A minibinder on the strand edge of a FeoA-like protein

The surface this binder covered was built around an exposed beta strand. On one side of the strand lay a helix bearing leucines, on the other a stretch of sheet and loop with mixed polar and greasy side chains, and at its end a cluster of charges. It belonged to our target, a ferrous iron transporter FeoA-like domain-containing protein from Vagococcus.

Target sequence: MQLTEAVIGQKYYVSELLLTGSSERHLANLGLVAGAPIRVISKKKSGDYIVKVKDSRLAMDDRVVNQIRITSEERQNQVPQTLAEISVGDSVVVDKIVGPKEVKRRLMDMGLTAGTPVVIRKVAPLGDPLELSVRGYELTLRKTEAETIMVKEG

Starting binder, 80 residues: GYDLRRILARYVQYFTVRPERAREIARDALRDAVREEGISVSEVEREIERLVDEIVEEMRRNGSIFLEIDENGGYIVYPQ

Backbone model:
Amino acid sequence: MQLTEAVIGQKYYVSELLLTGSSERHLANLGLVAGAPIRVISKKKSGDYIVKVKDSRLAMDDRVVNQIRITSEERQNQVPQTLAEISVGDSVVVDKIVGPKEVKRRLMDMGLTAGTPVVIRKVAPLGDPLELSVRGYELTLRKTEAETIMVKEG
Amino acid sequence: GYDLRRILARYVQYFTVRPERAREIARDALRDAVREEGISVSEVEREIERLVDEIVEEMRRNGSIFLEIDENGGYIVYPQ
Repeated sequence: MQLTEAVIGQKYYVSELLLTGSSERHLANLGLVAGAPIRVISKKKSGDYIVKVKDSRLAMDDRVVNQIRITSEERQNQVPQTLAEISVGDSVVVDKIVGPKEVKRRLMDMGLTAGTPVVIRKVAPLGDPLELSVRGYELTLRKTEAETIMVKEG
Repeated sequence: GYDLRRILARYVQYFTVRPERAREIARDALRDAVREEGISVSEVEREIERLVDEIVEEMRRNGSIFLEIDENGGYIVYPQ
């Protein structure tokens, strides 16, 4: 979304910068880079903004404002991971299941629905099978099943 | 009187603005900073305009669109 759509005071993250040249370098040195947290402190009718980046407040005109794109989602949520890629001992949250209808239904019936926390307990040699903990009980999955389960940090 | 340079420096540390916008953005930032300190803008309007003039002149003299106000009320100008 555009920075102009930000709610004043609310935390967002820089998703894309269209800035180039010395402006890009100077603002990057102040922490204005993709993935960085950003808040709008003040918006003026002129299109001039004051934003907070890192430990600084920056006053910027409408040309700079219009070159900043933001998202409400943290940068890491933009890189998809499957349950098969998670290390033993780590906790993650199920995002969605992407696979054949029968596999999806079976995994959901086992409790692997969106928002469900999962911990990887054991992984056999060669990555198959995987033992995980879900809602206090153990599940065993094949690697191919775990590869259909998209996860995010909890 | 009030130390408007320090008040501004506590409120905003950097300006990235094209020269033709400098006066308006500096004035707006100073008014906001003064209000945040609990000072009536009408009490210091003349002082605000003087500091705005200084900020605008510094930006124009250096040709920079990037200006930092340090915590002691001085200016740091980054060349383009």

At the start, binder residues Gln13, Tyr14 and Thr16 formed backbone hydrogen bonds with the target's Arg57, Ala59 and Asp61, extending its sheet. The binder's second helix lay over target Lys44, Ser46 and Asp48, while binder Phe66 rested against the target's helix. Each step swapped one or two residues in the best design so far. All the structures and effects described here came from computer predictions, evaluated where the two proteins met, and none was measured.

Step 1. R18E was predicted to destabilize the complex severely. Binder Arg18, in the loop after the first strand, had formed salt bridges with target Asp61 and Asp62, despite lying near the positive Arg63. Glutamate kept the backbone hydrogen bond to Asp61 and paired with Arg63, but gave up the aspartates. Placing a negative charge beside those acids probably cost more than the new pairing returned.

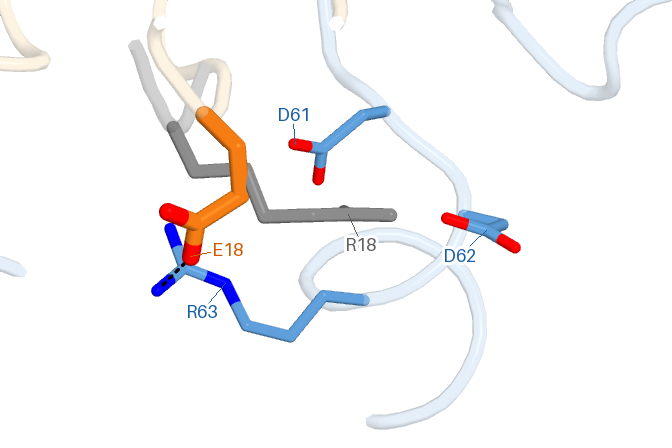
R18E beside target Asp61, Asp62 and Arg63, with the old side chain in gray, the new one in orange and target residues in blue. Throughout, dashed lines are the polar contacts of just the one model drawn; the discussion ignores those that don't recur across predictions.

Step 2. Q13W scored far below the starting design. Binder Gln13, just before the first strand, had hydrogen-bonded to the backbone of target Arg57 through both its main chain and its side chain. With tryptophan, the binder could not be placed reliably on the target. The bulky ring may have fitted poorly where the strands came together.

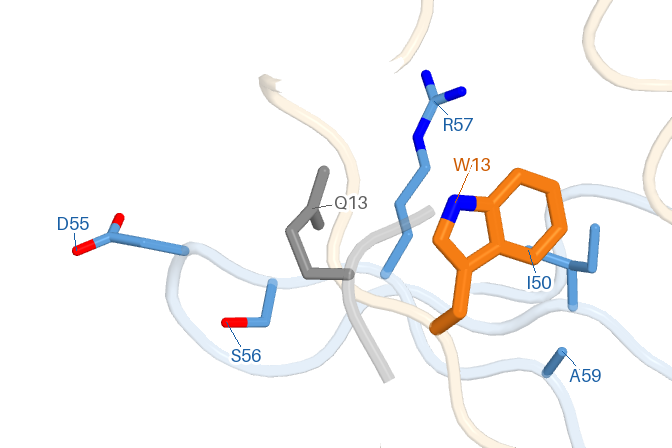
Q13W laid onto the earlier design's pose, near target Asp55, Ser56 and Arg57.

Step 3. With V12D+R18H, predicted affinity was much lower. The binder's loop residue Val12 had nestled against target Arg57, Leu58 and Ala59, and binder Arg18 had held the aspartates. The pair put a charge on a largely nonpolar patch and replaced arginine with a shorter, mostly neutral ring. No trustworthy arrangement emerged, and either swap could have been responsible.

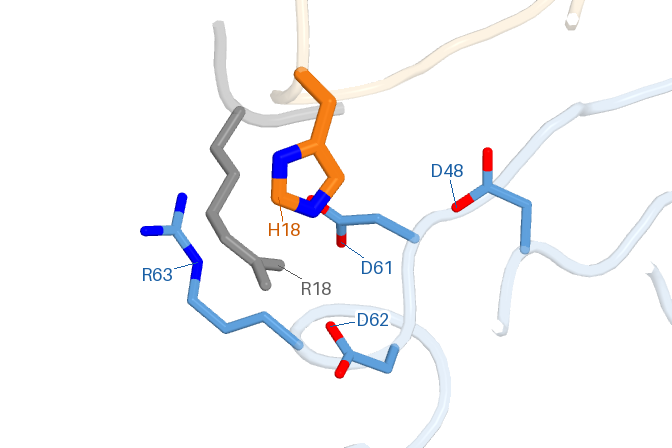
R18H with target Asp61, Asp62 and Arg63.

Step 4. E24Y was expected to reduce affinity. Glu24, on the binder's second helix, had sat near the like charge of target Asp48. Tyrosine removed that apparent repulsion and made no lasting target contact, while binder Val17 gained a contact with target Met60. These changes did not explain the loss.

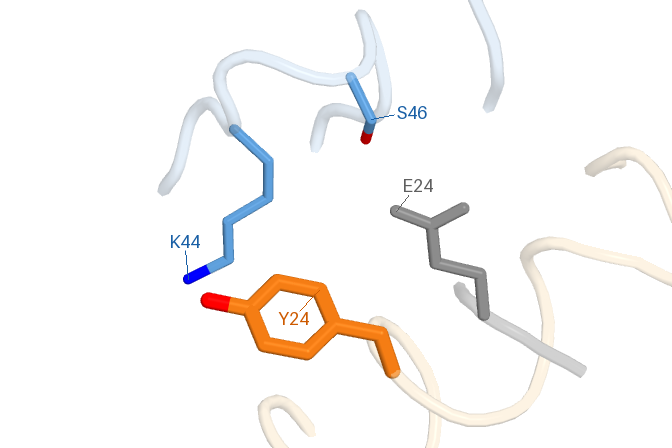
E24Y near target Lys44 and Ser46.

Step 5. R18V scored below the starting design. Valine retained the backbone bond to target Asp61 and touched Arg63, but could not form the arginine's salt bridges. Binder Arg21 picked up target Asp62, apparently without making good the loss, and binder Arg35 came near the like charge of target Lys44.

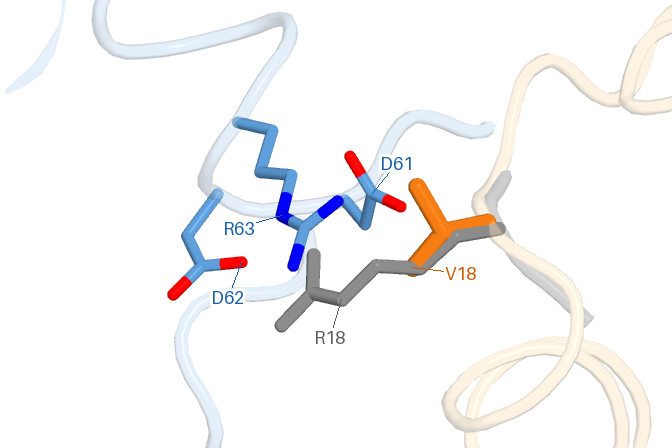
R18V with target Asp61, Asp62 and Arg63.

Step 6. R18P+D28V was predicted to destabilize the complex greatly. Proline removed the charge at binder position 18, along with the backbone NH that had probably bonded to target Asp61. On the binder's second helix, valine replaced Asp28, which had leaned on target Lys44 near Asp48. The resulting complex was too uncertain to interpret, and the swaps could not be judged separately.

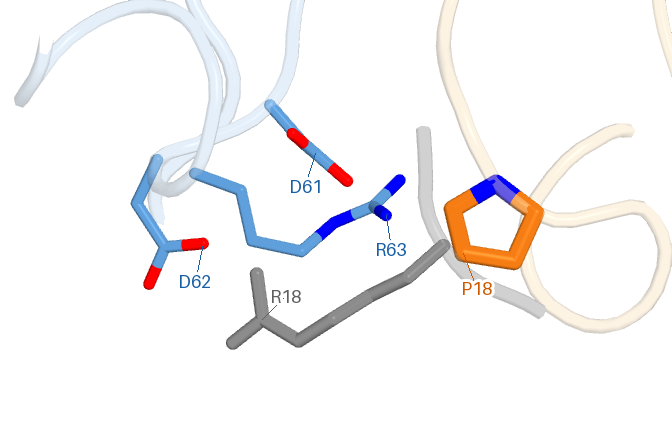
R18P with target Asp61, Asp62 and Arg63.

Step 7. Y11E+P79Y scored well below the starting design. Tyr11, on the binder's first helix, had covered target Ile50, whereas Pro79, in the binder's tail, had only grazed target His26. Glutamate would be a poor partner for an isoleucine, but the model gave no dependable placement, so the tail swap could not be excluded as a cause.

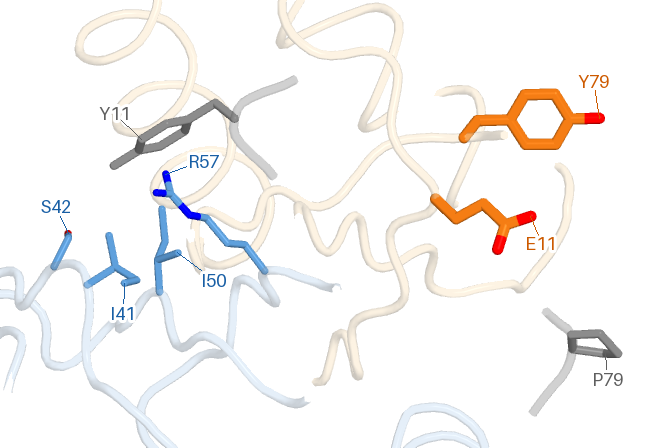
Y11E+P79Y laid onto the earlier design's pose, with target Ile41, Ser42, Ile50 and Arg57.

Step 8. For R18F, predicted affinity was lower. The ring lay against target Asp61 and Arg63 and the backbone bond survived, but the salt bridges from this position disappeared. Binder Glu20 and Arg21 found new partners in target Arg63 and Asp62, while some packing on target Ala59 and Met60 was lost. Among the single swaps here, neutral side chains had cost less than an acid, suggesting that charge mattered more than bulk.

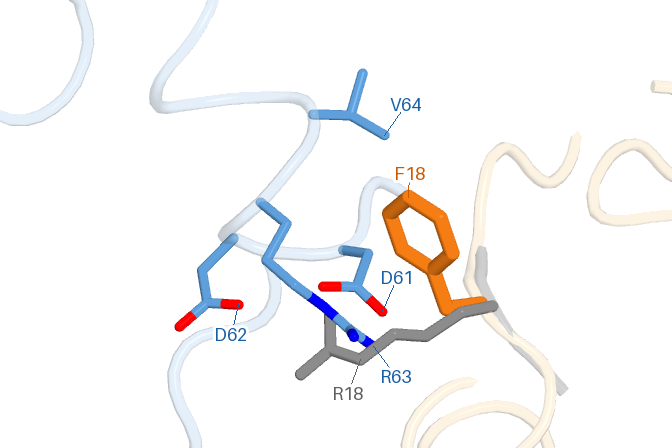
R18F with target Asp61, Asp62, Arg63 and Val64.

Step 9. I65N was predicted to stabilize the complex, and it became the best design so far. Ile65, in the loop before the binder's second strand, had merely brushed target Ser23, and asparagine made no steady contact. Elsewhere, binder Arg21 gained a salt bridge to target Asp62 and binder Glu24 a hydrogen bond to target Ser46, while binder Ile25 slipped away from target Ala59 and Met60. A polar residue may have suited this loop better, but any benefit appeared indirect.

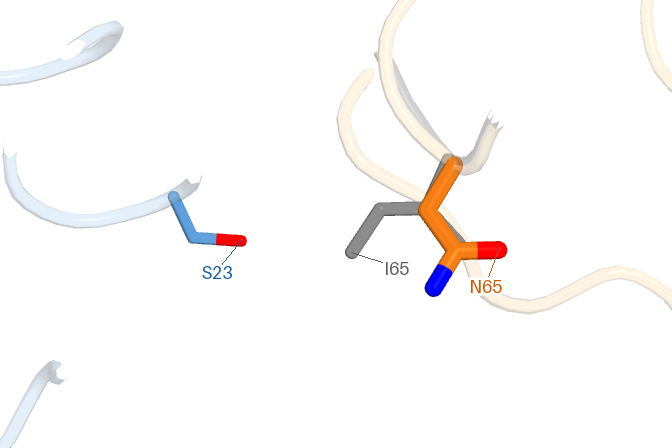
I65N near target Ser23.

Step 10. V17H was expected to reduce affinity sharply relative to the I65N design. Binder Val17, just past the first strand, had fitted against target Met60 and Asp61. With histidine, no reliable binding arrangement was found. A larger, polar ring may have disturbed the neighbouring backbone bonds to Asp61.

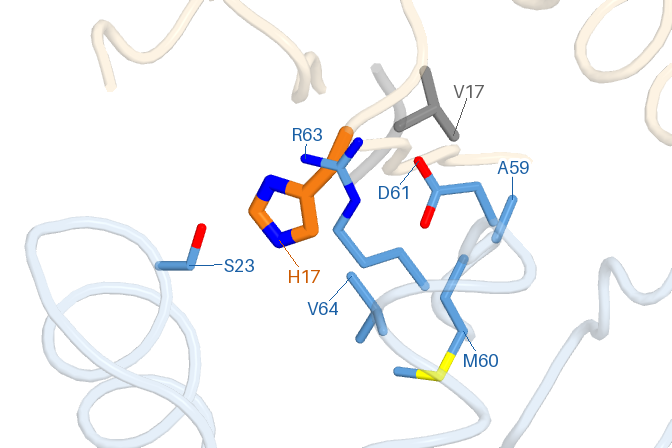
V17H laid onto the earlier design's pose, near target Ala59, Met60 and Asp61.

Step 11. E24F+I25A scored below the best design so far. On the binder's second helix, Phe24 lost the glutamate's hydrogen bond to target Ser46 and scarcely reached Asp48. Ala25 made a backbone hydrogen bond to Asp48 but lacked the isoleucine's packing against target Asp48 and Asp61. Either loss could have contributed.

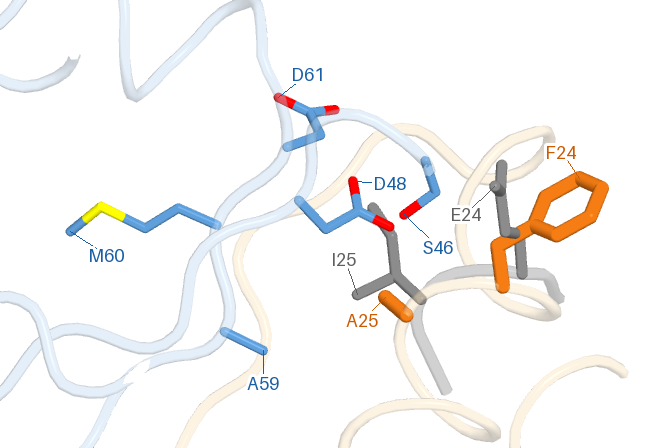
E24F+I25A with target Ser46, Asp48 and Asp61.

Step 12. Predicted affinity was lower with R18S+E24D. Binder Ser18 kept only the backbone bond to target Asp61, and the shorter Asp24 no longer reached target Ser46. Binder Arg21 also lost its salt bridge to target Asp62. The result agreed with the earlier losses on replacing Arg18, although its share could not be isolated.

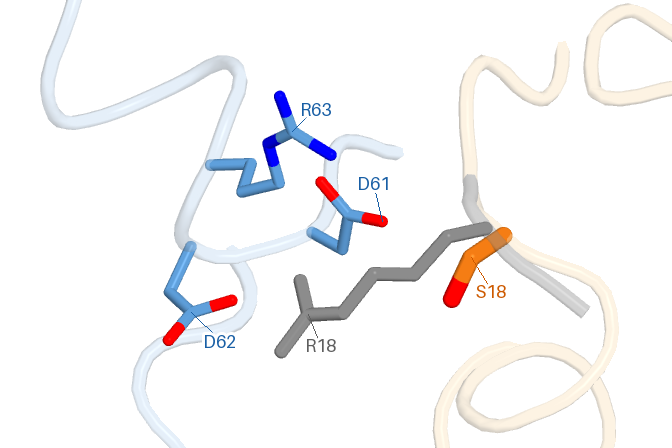
R18S with target Asp61, Asp62 and Arg63.

Step 13. A29N scored about level with the best design so far and was not kept. Ala29, on the binder's second helix, had just touched target Ile50. Asparagine also skimmed target Lys44, Asp48 and Ala59 without forming a firm interaction. A few contacts faded elsewhere, including the bond from binder Glu24 to target Ser46, with little net effect.

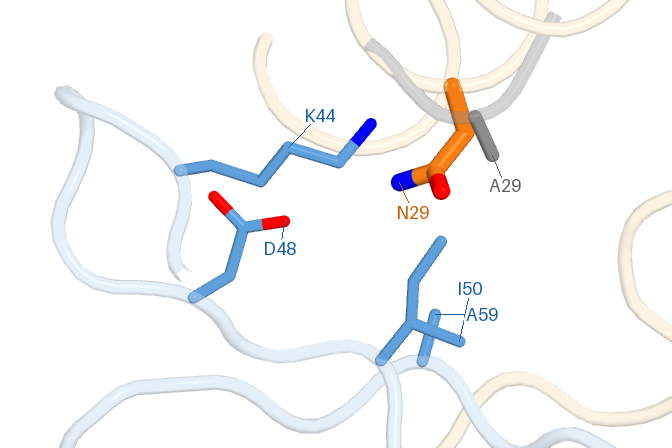
A29N among target Lys44, Asp48, Ile50 and Ala59.

Step 14. Q13H+Y14F was predicted to destabilize the complex markedly. Binder His13 preserved the hydrogen bonds to target Arg57 and added packing on Ser56 and Arg57. Phe14, on the binder's first strand, kept the backbone pairing and still touched target Leu30 and Ser56, but lost the tyrosine's contact with Leu58. The bond from binder Glu24 to target Ser46 also vanished. Such modest changes did not account for so large a drop.

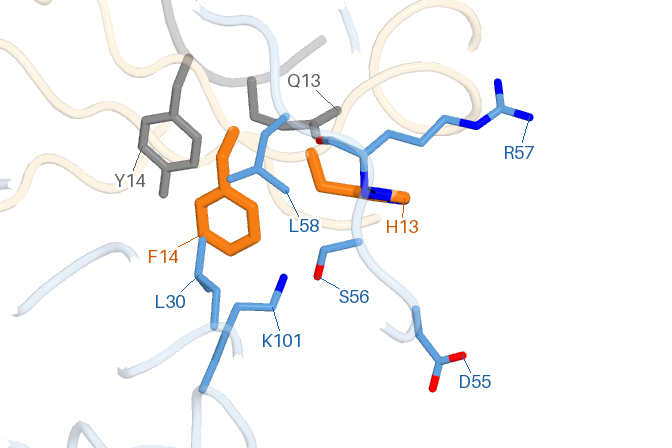
Q13H+Y14F with target Leu30, Ser56, Arg57 and Leu58.

Step 15. Q13E scored far below the best design so far. Its main chain still paired with target Arg57, but the side-chain hydrogen bond was gone, as was the bond from binder Glu24 to target Ser46. Glutamate has glutamine's shape but cannot donate a hydrogen bond to a backbone carbonyl. That may have mattered here, although His13 had kept the bond in a pair that also fared badly.

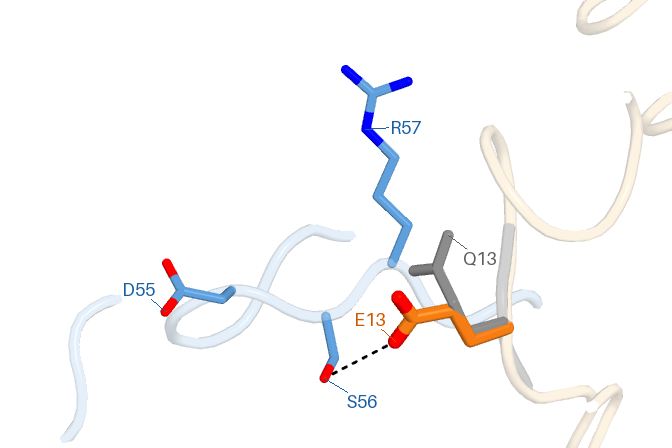
Q13E beside target Asp55, Ser56 and Arg57.

Step 16. T16L+A29N was expected to enhance affinity, and both swaps were carried forward. On the binder's first strand, Thr16 had touched target Leu27, Met60 and Val64. Leucine kept the backbone pairing and the contacts with Leu27 and Val64, and reached Ser23 instead of Met60. Binder Asn29 again made only glancing contacts. Since A29N alone had made no clear difference to the same design, leucine probably supplied the gain, by filling a largely hydrophobic hollow better than the small, polar threonine.

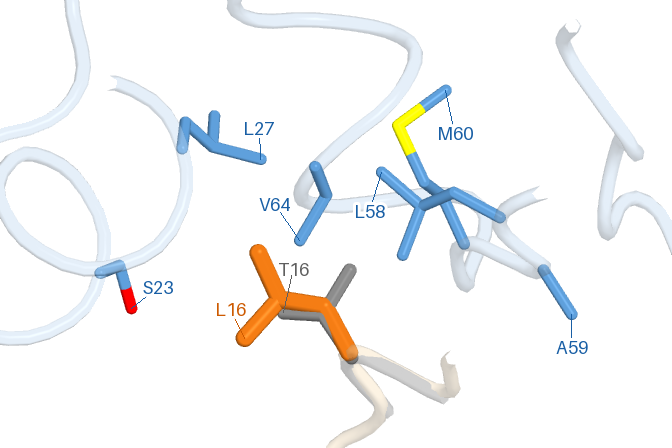
T16L with target Ser23, Leu27, Met60 and Val64.

Step 17. With V52A, predicted affinity was higher, and this swap too was retained. Position 52 lay on the binder's third helix, where neither valine nor alanine steadily touched the target. Binder Asn65 now hydrogen-bonded to target Ser23, while binder Tyr78 left target His26. Alanine favors helices and may have let the binder settle differently, but the contacts offered no direct explanation.

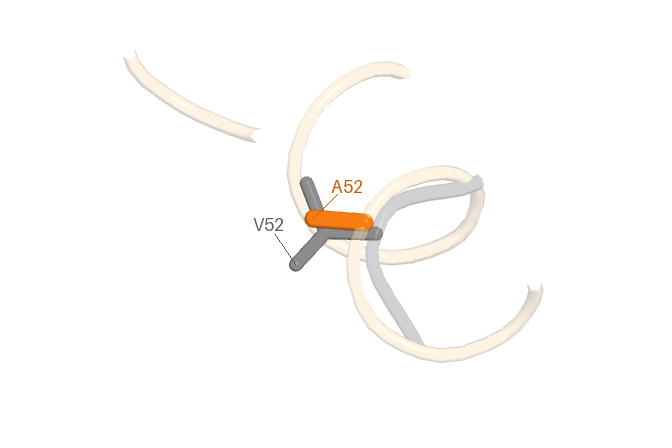
V52A, with no target residue close enough to be drawn.

Step 18. L16I left predicted affinity essentially unchanged, and leucine stayed. Isoleucine preserved the strand pairing and the contact with target Leu27, but touched Leu58 in place of Ser23 and Val64. Binder Phe66 and Tyr78 gained packing on the target's helix, while binder Asn65 and Gln80 lost hydrogen bonds to it. The hollow seemed to accept either hydrophobic shape.

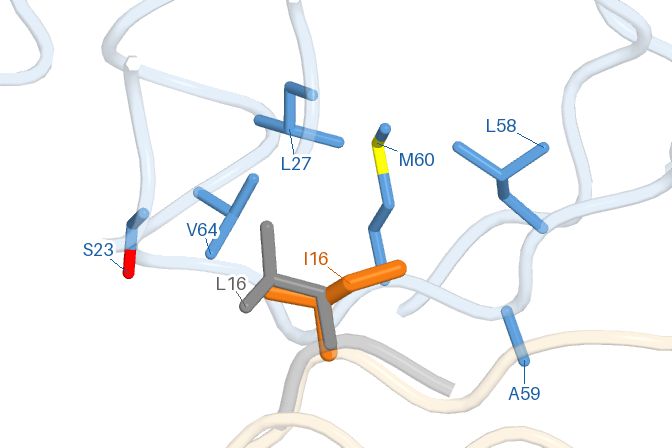
L16I with target Ser23, Leu27, Leu58 and Val64.

The best design overall came from step 17 and carried T16L+A29N+V52A+I65N. It scored far above the start, and its interface was predicted with confidence.

Final binder: GYDLRRILARYVQYFLVRPERAREIARDNLRDAVREEGISVSEVEREIERLADEIVEEMRRNGSNFLEIDENGGYIVYPQ

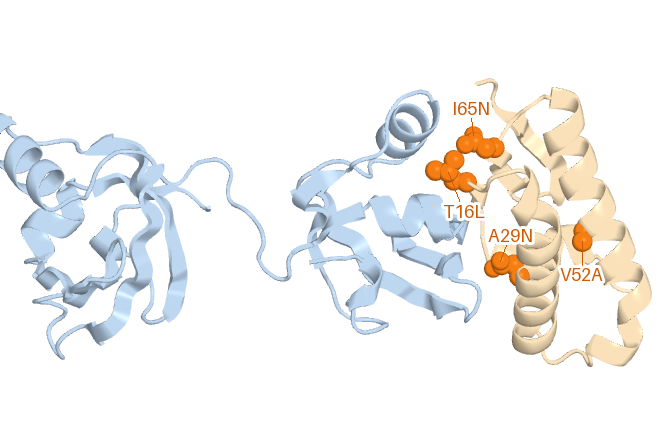
The whole final complex, with the target in pale blue, the binder in pale orange and the side chains that differ from the start as orange spheres.

So what did this target want from a binder? The predictions favored a strand whose backbone paired with target Arg57, Ala59 and Asp61, with glutamine at binder position 13 and a compact valine at 17. They favored leucine or isoleucine at binder position 16, facing target Leu27, and arginine at 18, facing target Asp61 and Asp62. Away from the strand, asparagine at binder position 65 and alanine at 52 were preferred, for less certain reasons.

Around that core, binder Tyr11, Val12, Tyr14 and Ile25 supplied packing, although they were only ever changed in pairs of swaps, so their individual importance remained unsettled. Binder Phe66 covered target His26 and Leu30, binder Arg21 paired with target Asp48 and Asp62, and binder Asp32 paired with target Lys44; none of these was varied.

The predictions argued against an acid at binder position 13 or 18, a neutral replacement for Arg18, and a ring at 13, 17 or 24. They also counselled caution about trusting a contact in isolation, since neither adding a salt bridge to target Arg63 nor removing a like charge near target Asp48 was enough to raise predicted affinity.